# Reading a minibinder interface on ribose-phosphate pyrophosphokinase

The target, ribose-phosphate pyrophosphokinase from Alphaproteobacteria (possibly a single domain): MFDPIEVRELLIGAARAGNALTYSQMLRLLGYRFTRPKMRALCKVLDSIDQDGRVAGEPDLAVLVVRQSDGLPGQGWFVARSHLAETMKGTWPLDWEGADAKAYVKLHQEQAFEYWRER

The starting minibinder, 73 residues long: SEDEAEAEYRRLMRQARAVQRKIRAVQRQIARNGGAVRAALERILERLRKQLLALAIKLRKYPDFLWLAEDDQ

Structure prediction before any mutation:
Amino acid sequence: MFDPIEVRELLIGAARAGNALTYSQMLRLLGYRFTRPKMRALCKVLDSIDQDGRVAGEPDLAVLVVRQSDGLPGQGWFVARSHLAETMKGTWPLDWEGADAKAYVKLHQEQAFEYWRER
Amino acid sequence: SEDEAEAEYRRLMRQARAVQRKIRAVQRQIARNGGAVRAALERILERLRKQLLALAIKLRKYPDFLWLAEDDQ
């Protein structure tokens, strides 16, 4: 299974560089080619990293891992953030592939870039 | 069981996608209407938003299957 420490360090590096990474790029950097089981395992680790980051007061990092086709995280990222929609008015997007989704993702990516730029 | 959990996840995801289709249709109708008709459509949209959120909350209980919703990746 993936090493969460290694995955987190790759995400922090991307945040410092001000860049997103695709799921395929992440898997390649971790020594794998794309397969459904590896994608599933990666997404589980991404979710756990963000859970730990929230406890530590850090912005989400999984939002930096995106699909090559549209530059958006997969549907699971939006689902995982539904708990914030209960406490935040009107920001959680109702279409996870549209303009509202893109704006929501950009906002969270920029939070990660700002946080890690000087750390 | 794992098979039962995956089946429930897929069922919930199908429901979420169906709600999203209804949301898109209602949003198109809102764009074409005003006055009391638009106000009624906006109330329908708010109900659908709550339905989608409730489904997403249920889906979070199945973290091992979250990526499966990306079948077209």
């Amino acid at each position: 299974m993936f090493d969460p420490i290694e995955v987190r360090e790759l995400l922090i590096g991307a945040a410092r560089a001000g860049n997103a990474l695709t799921y395929s790029q992440m898997l390649r950097l971790l020594g794998y080619r794309f397969t459904r089981p590896k994608m599933r395992a990666l997404c589980k680790v991404l979710d756990s990293i963000d859970q730990d980051g929230r406890v530590a007061g850090e912005p989400d990092l999984a939002v930096l891992v995106v699909r090559q086709s549209d530059g958006l995280p997969g549907q699971g990222w939006f689902v995982a953030r539904s708990h914030l929609a209960e406490t935040m008015k009107g920001t959680w997007p109702l279409d996870w592939e549209g303009a509202d989704a893109k704006a929501y993702v950009k906002l969270h990516q920029e939070q990660a870039f700002e946080y890690w730029r000087e750390r | 069981s794992e098979d039962e959990a995956e089946a429930e996840y897929r069922r919930l995801m199908r429901q979420a996608r169906a709600v999203q289709r209804k949301i898109r249709a209602v949003q198109r109708q809102i764009a074409r209407n005003g006055g009391a008709v638009r106000a009624a459509l906006e109330r329908i949209l708010e109900r659908l938003r709550k339905q989608l959120l409730a489904l997403a909350i249920k889906l979070r209980k199945y973290p091992d299957f979250l990526w499966l919703a990306e079948d077209d990746q």

Two binder helices lie against target V79, S82 and a loop bearing W92, L94 and W96. The binder's tail, a loop following helix 2, reaches target M39, R40, C43, K44 and G76. All structures and outcomes here are predicted from models of the complex, not measured. Each mutant is built on and compared with the current lead, initially the starting design. Edits always name binder residues.

## The tail and the helical face

What does E70A do in the tail?

Prediction: It is predicted to be harmless, and the current lead stays. E70 only grazes target G74 and Q75, and alanine only grazes target R67, so there seems little to lose.

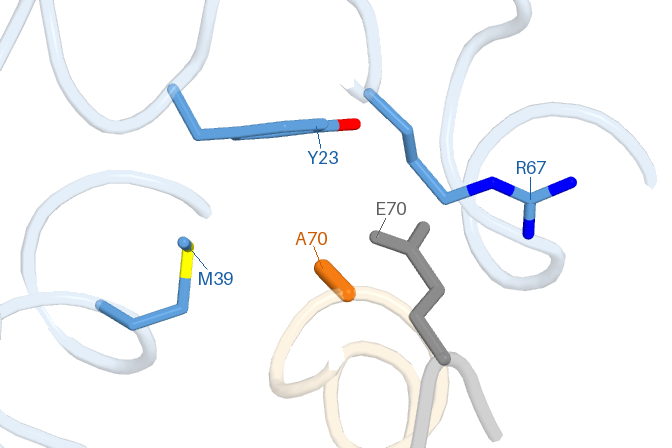
E70A near target Y23, M39 and R67, with the old binder laid onto the new pose, the old side chain gray, the new orange and target residues blue. Only one of the repeated predictions is pictured each time, with dashes for its possible hydrogen bonds; only those that persist from model to model count as bonds in the text.

How does Q20E fare in helix 1?

Prediction: Predicted affinity falls, and the edit is dropped. Q20 rests against target W96, whereas the mutant cannot be placed reliably. Glutamate keeps the shape but adds a charge, which may be unwelcome beside that ring and the acidic target D95.

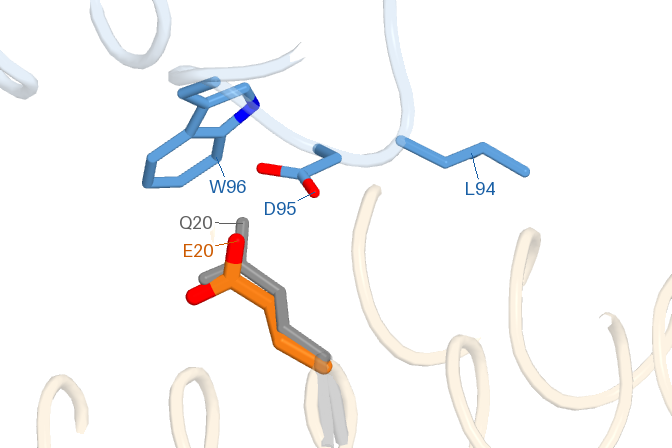
Q20E, laid onto the earlier design's pose, with target L94, D95 and W96.

What if I23R in helix 1 accompanies A56G in helix 2?

Prediction: The mutant ranks worse and is set aside. I23 and A56 make nonpolar contacts with target L94 and W92 respectively, and no dependable binding mode emerges without them. Arginine brings charge to a greasy contact and glycine tends to loosen helices, so either could be responsible.

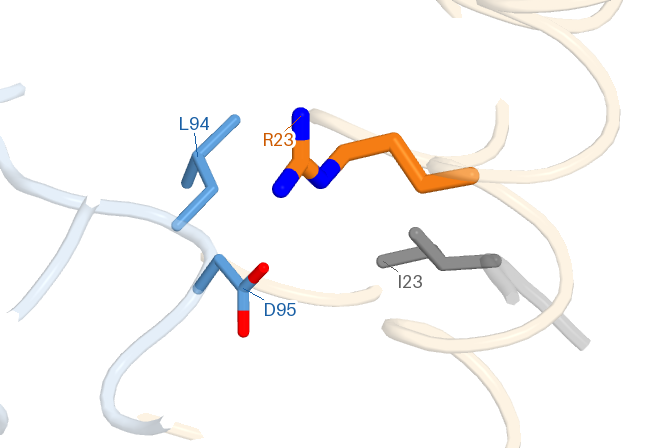
I23R beside target L94 and D95.

How does helix 2 take L52F with R60L?

Prediction: This mutant is expected to be a weaker binder and is not kept. L52 nestles among target W92, L94 and W96, while R60 lies against target V79 and hydrogen-bonds to S82. The mutant's placement is uncertain. Phenylalanine may be too bulky, and a leucine side chain cannot supply the hydrogen bond.

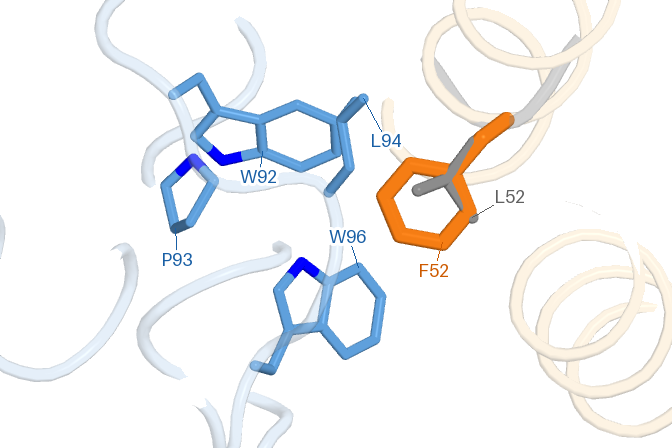
L52F, laid onto the earlier design's pose, with target W92, P93, L94 and W96.

## The tail and its neighbours

What follows from L66G with Q73Y?

Prediction: Predicted affinity rises, making this the current lead. L66 leans on target G76 and V79, whereas G66 hydrogen-bonds backbone to backbone with target Q75 and G76. Glycine's flexibility may permit this closer approach, though the edit is not tested alone. Neither residue at binder position 73 holds a lasting contact here.

Elsewhere, binder E6 gains a salt bridge to target R36, binder P63 meets target D47, and binder D64 trades its salt bridge with target K44 for contact with target R40.

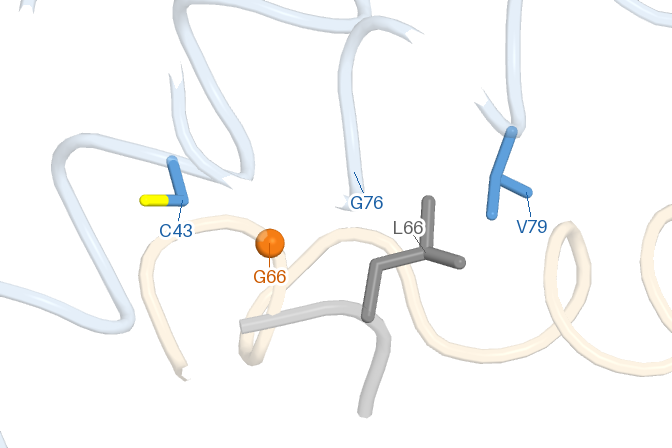
L66G beside target C43, G76 and V79.

Where does D64Q leave the design?

Prediction: The edit is predicted to be helpful and is carried forward. D64 contacts target R40, and the longer, neutral glutamine reaches target K44 as well. That reach may account for the gain, which comes even though binder R17 loses a salt bridge to target E97.

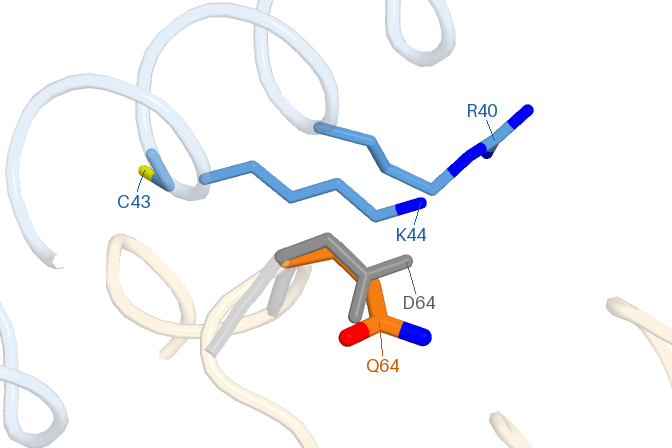
D64Q beside target R40, C43 and K44.

What is the effect of R17H with D72P?

Prediction: The pair is predicted to be tolerated, leaving the current lead in place. In helix 1, H17 hydrogen-bonds to target Q75, which R17 only brushes. In the tail, proline gives up D72's faint contact with target R67. An added hydrogen bond need not bring a net gain.

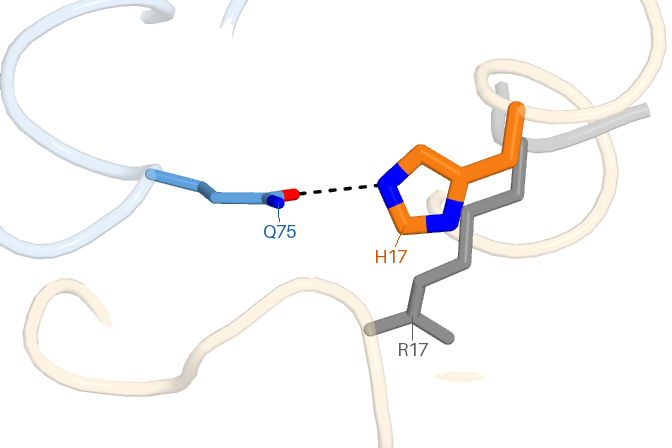
R17H beside target Q75.

## The helices against the target's tryptophan loop

How do E6S and L52V fare together?

Prediction: The mutant ranks better and becomes the current lead. S6 gives up the salt bridge to target R36, and the smaller V52 keeps target L94 and W96 but loses W92. Binder L53 also leaves target E86.

In exchange, binder R17, Q20 and L59 gain contacts with target E97, D95 and W96 respectively, and binder R10 no longer sits near the like charge of target R36. The benefit may lie in this resettling, which cannot be assigned to either edit.

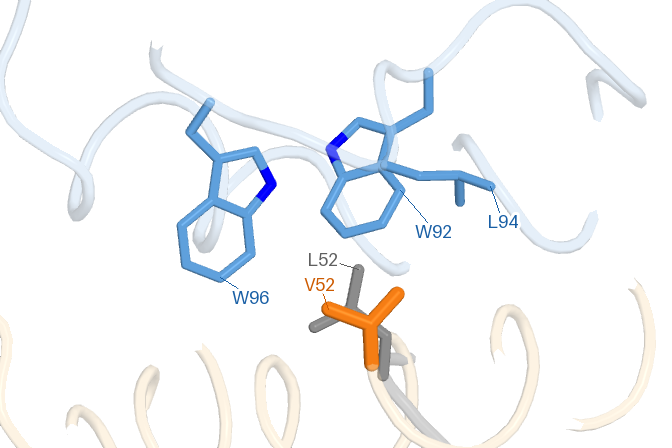
L52V among target W92, L94 and W96.

What does L59K do in helix 2?

Prediction: Here it is predicted to be harmful, and the current lead stands. L59 touches target V79 and W96. Lysine keeps the first and hydrogen-bonds to target Q75, but leaves the tryptophan. Binder M13, R17 and Q20 also lose target W96, E97 and D95 respectively. New contacts from binder V52, L68 and A69 apparently do not compensate in this background.

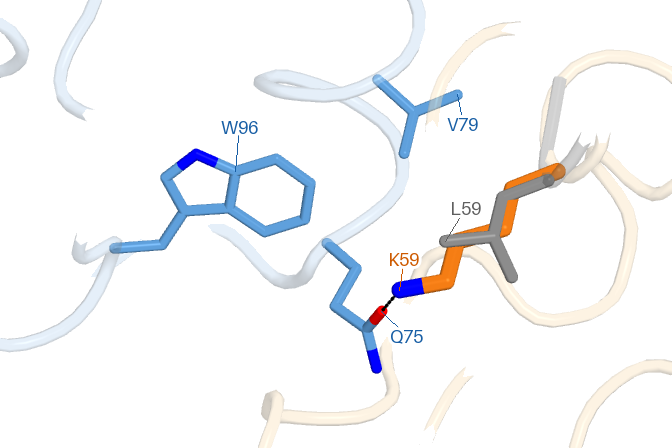
L59K beside target Q75, V79 and W96.

What comes of combining Q27K, V52L, E70A and Y73Q?

Prediction: Predicted affinity holds about level, so this mutant is not adopted. L52 regains target W92, K27 and A70 make only glancing contacts, and Q73 loses the contact Y73 now has with target R36. Binder R60 gains a salt bridge to target E86 while binder R24 loses one to target D95. Gains and losses may cancel.

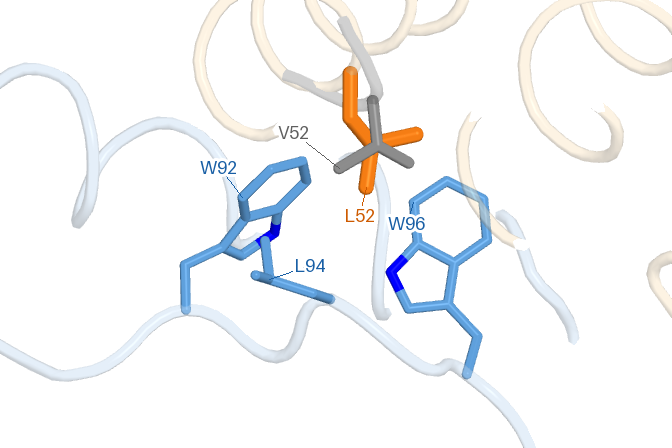
V52L among target W92, L94 and W96.

How does R17K with R60Y compare?

Prediction: It ranks about the same, and neither edit is kept. K17 merely skims target E97, where arginine forms a salt bridge. Y60 preserves R60's contacts with target V79 and A80 and adds hydrogen bonds to target D47 and Q51. A large side chain with a polar tip therefore seems an acceptable substitute.

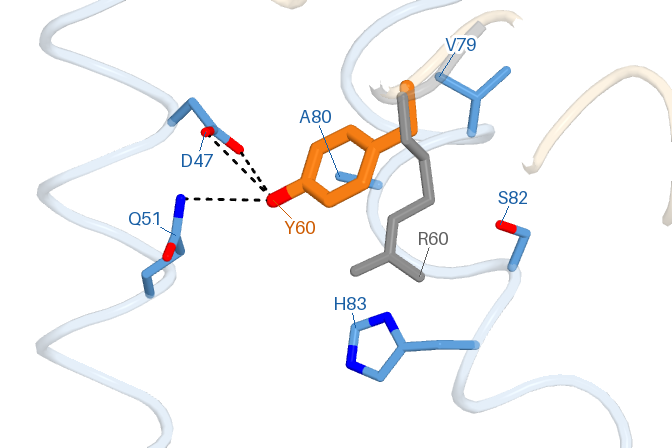
R60Y with target D47, Q51, V79, A80, S82 and H83.

## Across the helices and tail

What happens with M13L, A16M, G66N and W67E?

Prediction: Predicted affinity falls sharply, and the mutant is discarded. Binder W67 fills a hydrophobic patch of target Y23, F34, M39 and C43, whereas glutamate hardly reaches target R40 and Q75. N66 loses glycine's backbone bonds to target Q75 and G76. In helix 1, L13 keeps target Q75 but loses W96, which M16 touches just as A16 does. The emptied patch and broken backbone pairing are plausible causes, though neither is isolated.

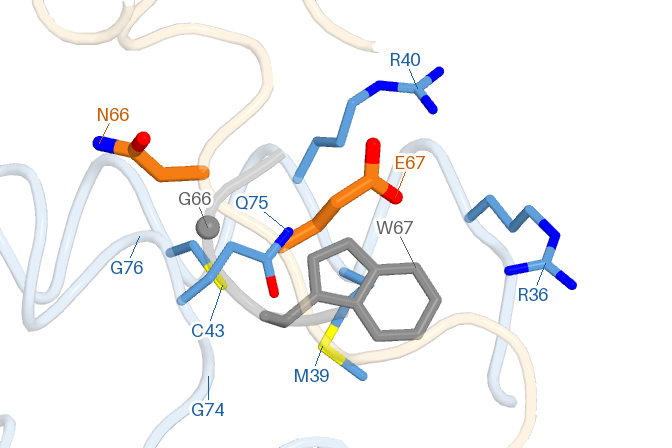
W67E and G66N with target R36, M39, R40, C43, G74, Q75 and G76.

What about A56I, L59I, A69I and D72G?

Prediction: The set is predicted to be severely damaging and is dropped. A56 fits against target V79 and W92, but I56 meets target W96 instead, and I59 retains only target V79. Positions 69 and 72 of the tail have little contact before or after. The binder shifts, parting its I23 from target L94 and its V52 from target W96. Branched isoleucines may wedge apart a closely fitted surface.

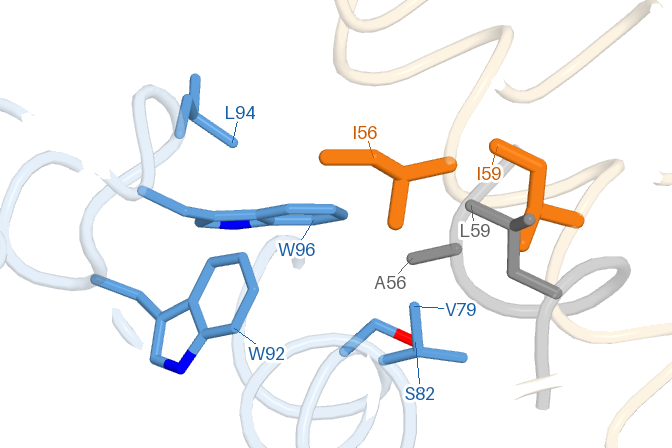
A56I and L59I with target V79, S82, W92, L94 and W96.

How does the design respond to M13S with Y73D?

Prediction: The ranking scarcely moves, and the current lead remains. M13 lies against target Q75 and W96, whereas serine offers a hydrogen bond to Q75. D73 loses tyrosine's contact with target R36, despite their opposite charges. New contacts, including binder A56 with target W96, may offset the losses.

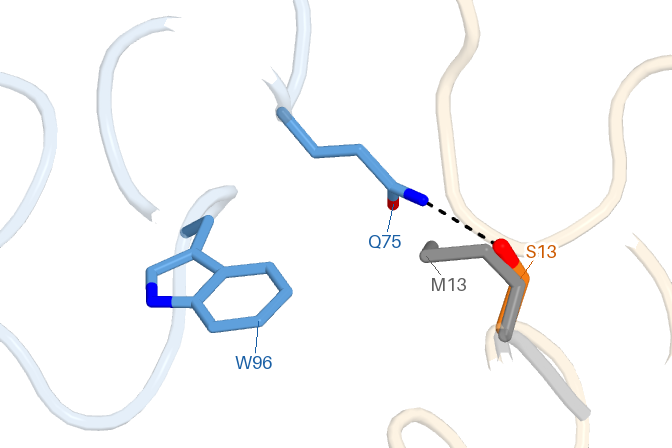
M13S beside target Q75 and W96.

What results from R24Y, L53E, L68F and Y73Q?

Prediction: The mutant is expected to be a far weaker binder and is rejected. In the current lead, R24 forms a salt bridge with target D95, L53 covers target S82 and W92, and L68 and Y73 touch target R67 and R36 respectively. The mutant has no trustworthy modelled position, so its contacts are unknown. Losing the salt bridge or burying glutamate beside a tryptophan could each be costly.

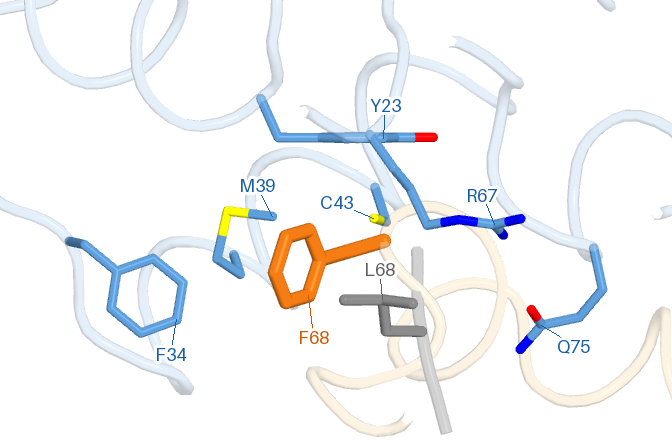
L68F, laid onto the earlier design's pose, with target Y23, F34, M39, C43, R67 and Q75.

How do I44Q, V52L, I57A and L59K fare as a group?

Prediction: They are predicted to be advantageous, and all enter the current lead. L52 recovers target W92, and K59 again exchanges target W96 for a hydrogen bond to target Q75. Before and after, binder position 44 has no stable contact and position 57 only skims target S82.

The surrounding changes closely resemble those with L59K alone, which ranks worse, and V52L also appears in a mutant that ranks level. The contacts do not explain why this combination does better.

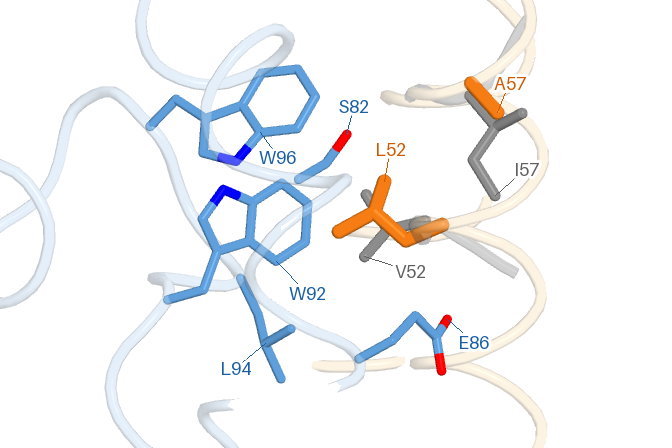
V52L and I57A with target S82, E86, W92, L94 and W96.

What does E2D change in helix 1?

Prediction: Predicted affinity is essentially unchanged, so E2 stays. The shorter aspartate loses glutamate's close packing against target R40 but keeps the salt bridge, and binder E70 gains contact with target E97. Either acid seems to serve.

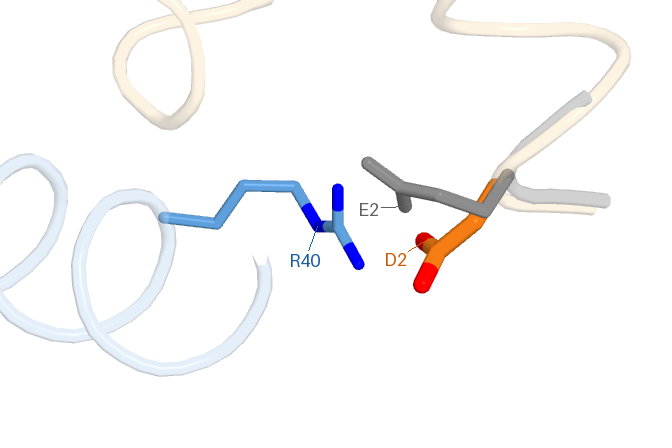
E2D beside target R40.

## The whole interface

The best design overall carries E6S, I44Q, I57A, L59K, D64Q, L66G and Q73Y. It ranks far better than the start, and its interface is modelled with confidence.

Its sequence: SEDEASAEYRRLMRQARAVQRKIRAVQRQIARNGGAVRAALERQLERLRKQLLALAAKKRKYPQFGWLAEDDY

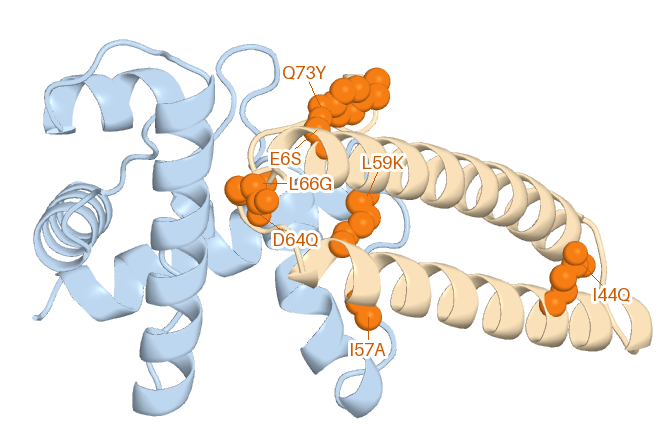
The final complex, with the target pale blue, the binder pale orange and side chains that differ from the start as orange spheres.

On the binder's helices, the predictions favor a closely fitted, largely nonpolar face against target V79, W92, L94 and W96: I23, leucine or valine at 52, L53 and a small A56. Around it sit a neutral Q20, R24 opposite target D95, and arginine or tyrosine at 60. An acid at binder position 2 pairs with target R40, while the value of K59 depends on the accompanying edits.

In the tail, they favor Q64 against target R40 and K44, G66 for backbone pairing with target Q75 and G76, and the large aromatic W67 against target Y23, M39 and C43. Binder positions 70, 72 and 73 appear permissive.

The predictions argue against glutamate at binder position 20. Less certainly, because the evidence comes from combined edits, they also disfavor charge at 23, 53 or 67, phenylalanine at 52, glycine or isoleucine at 56, and leucine at 60.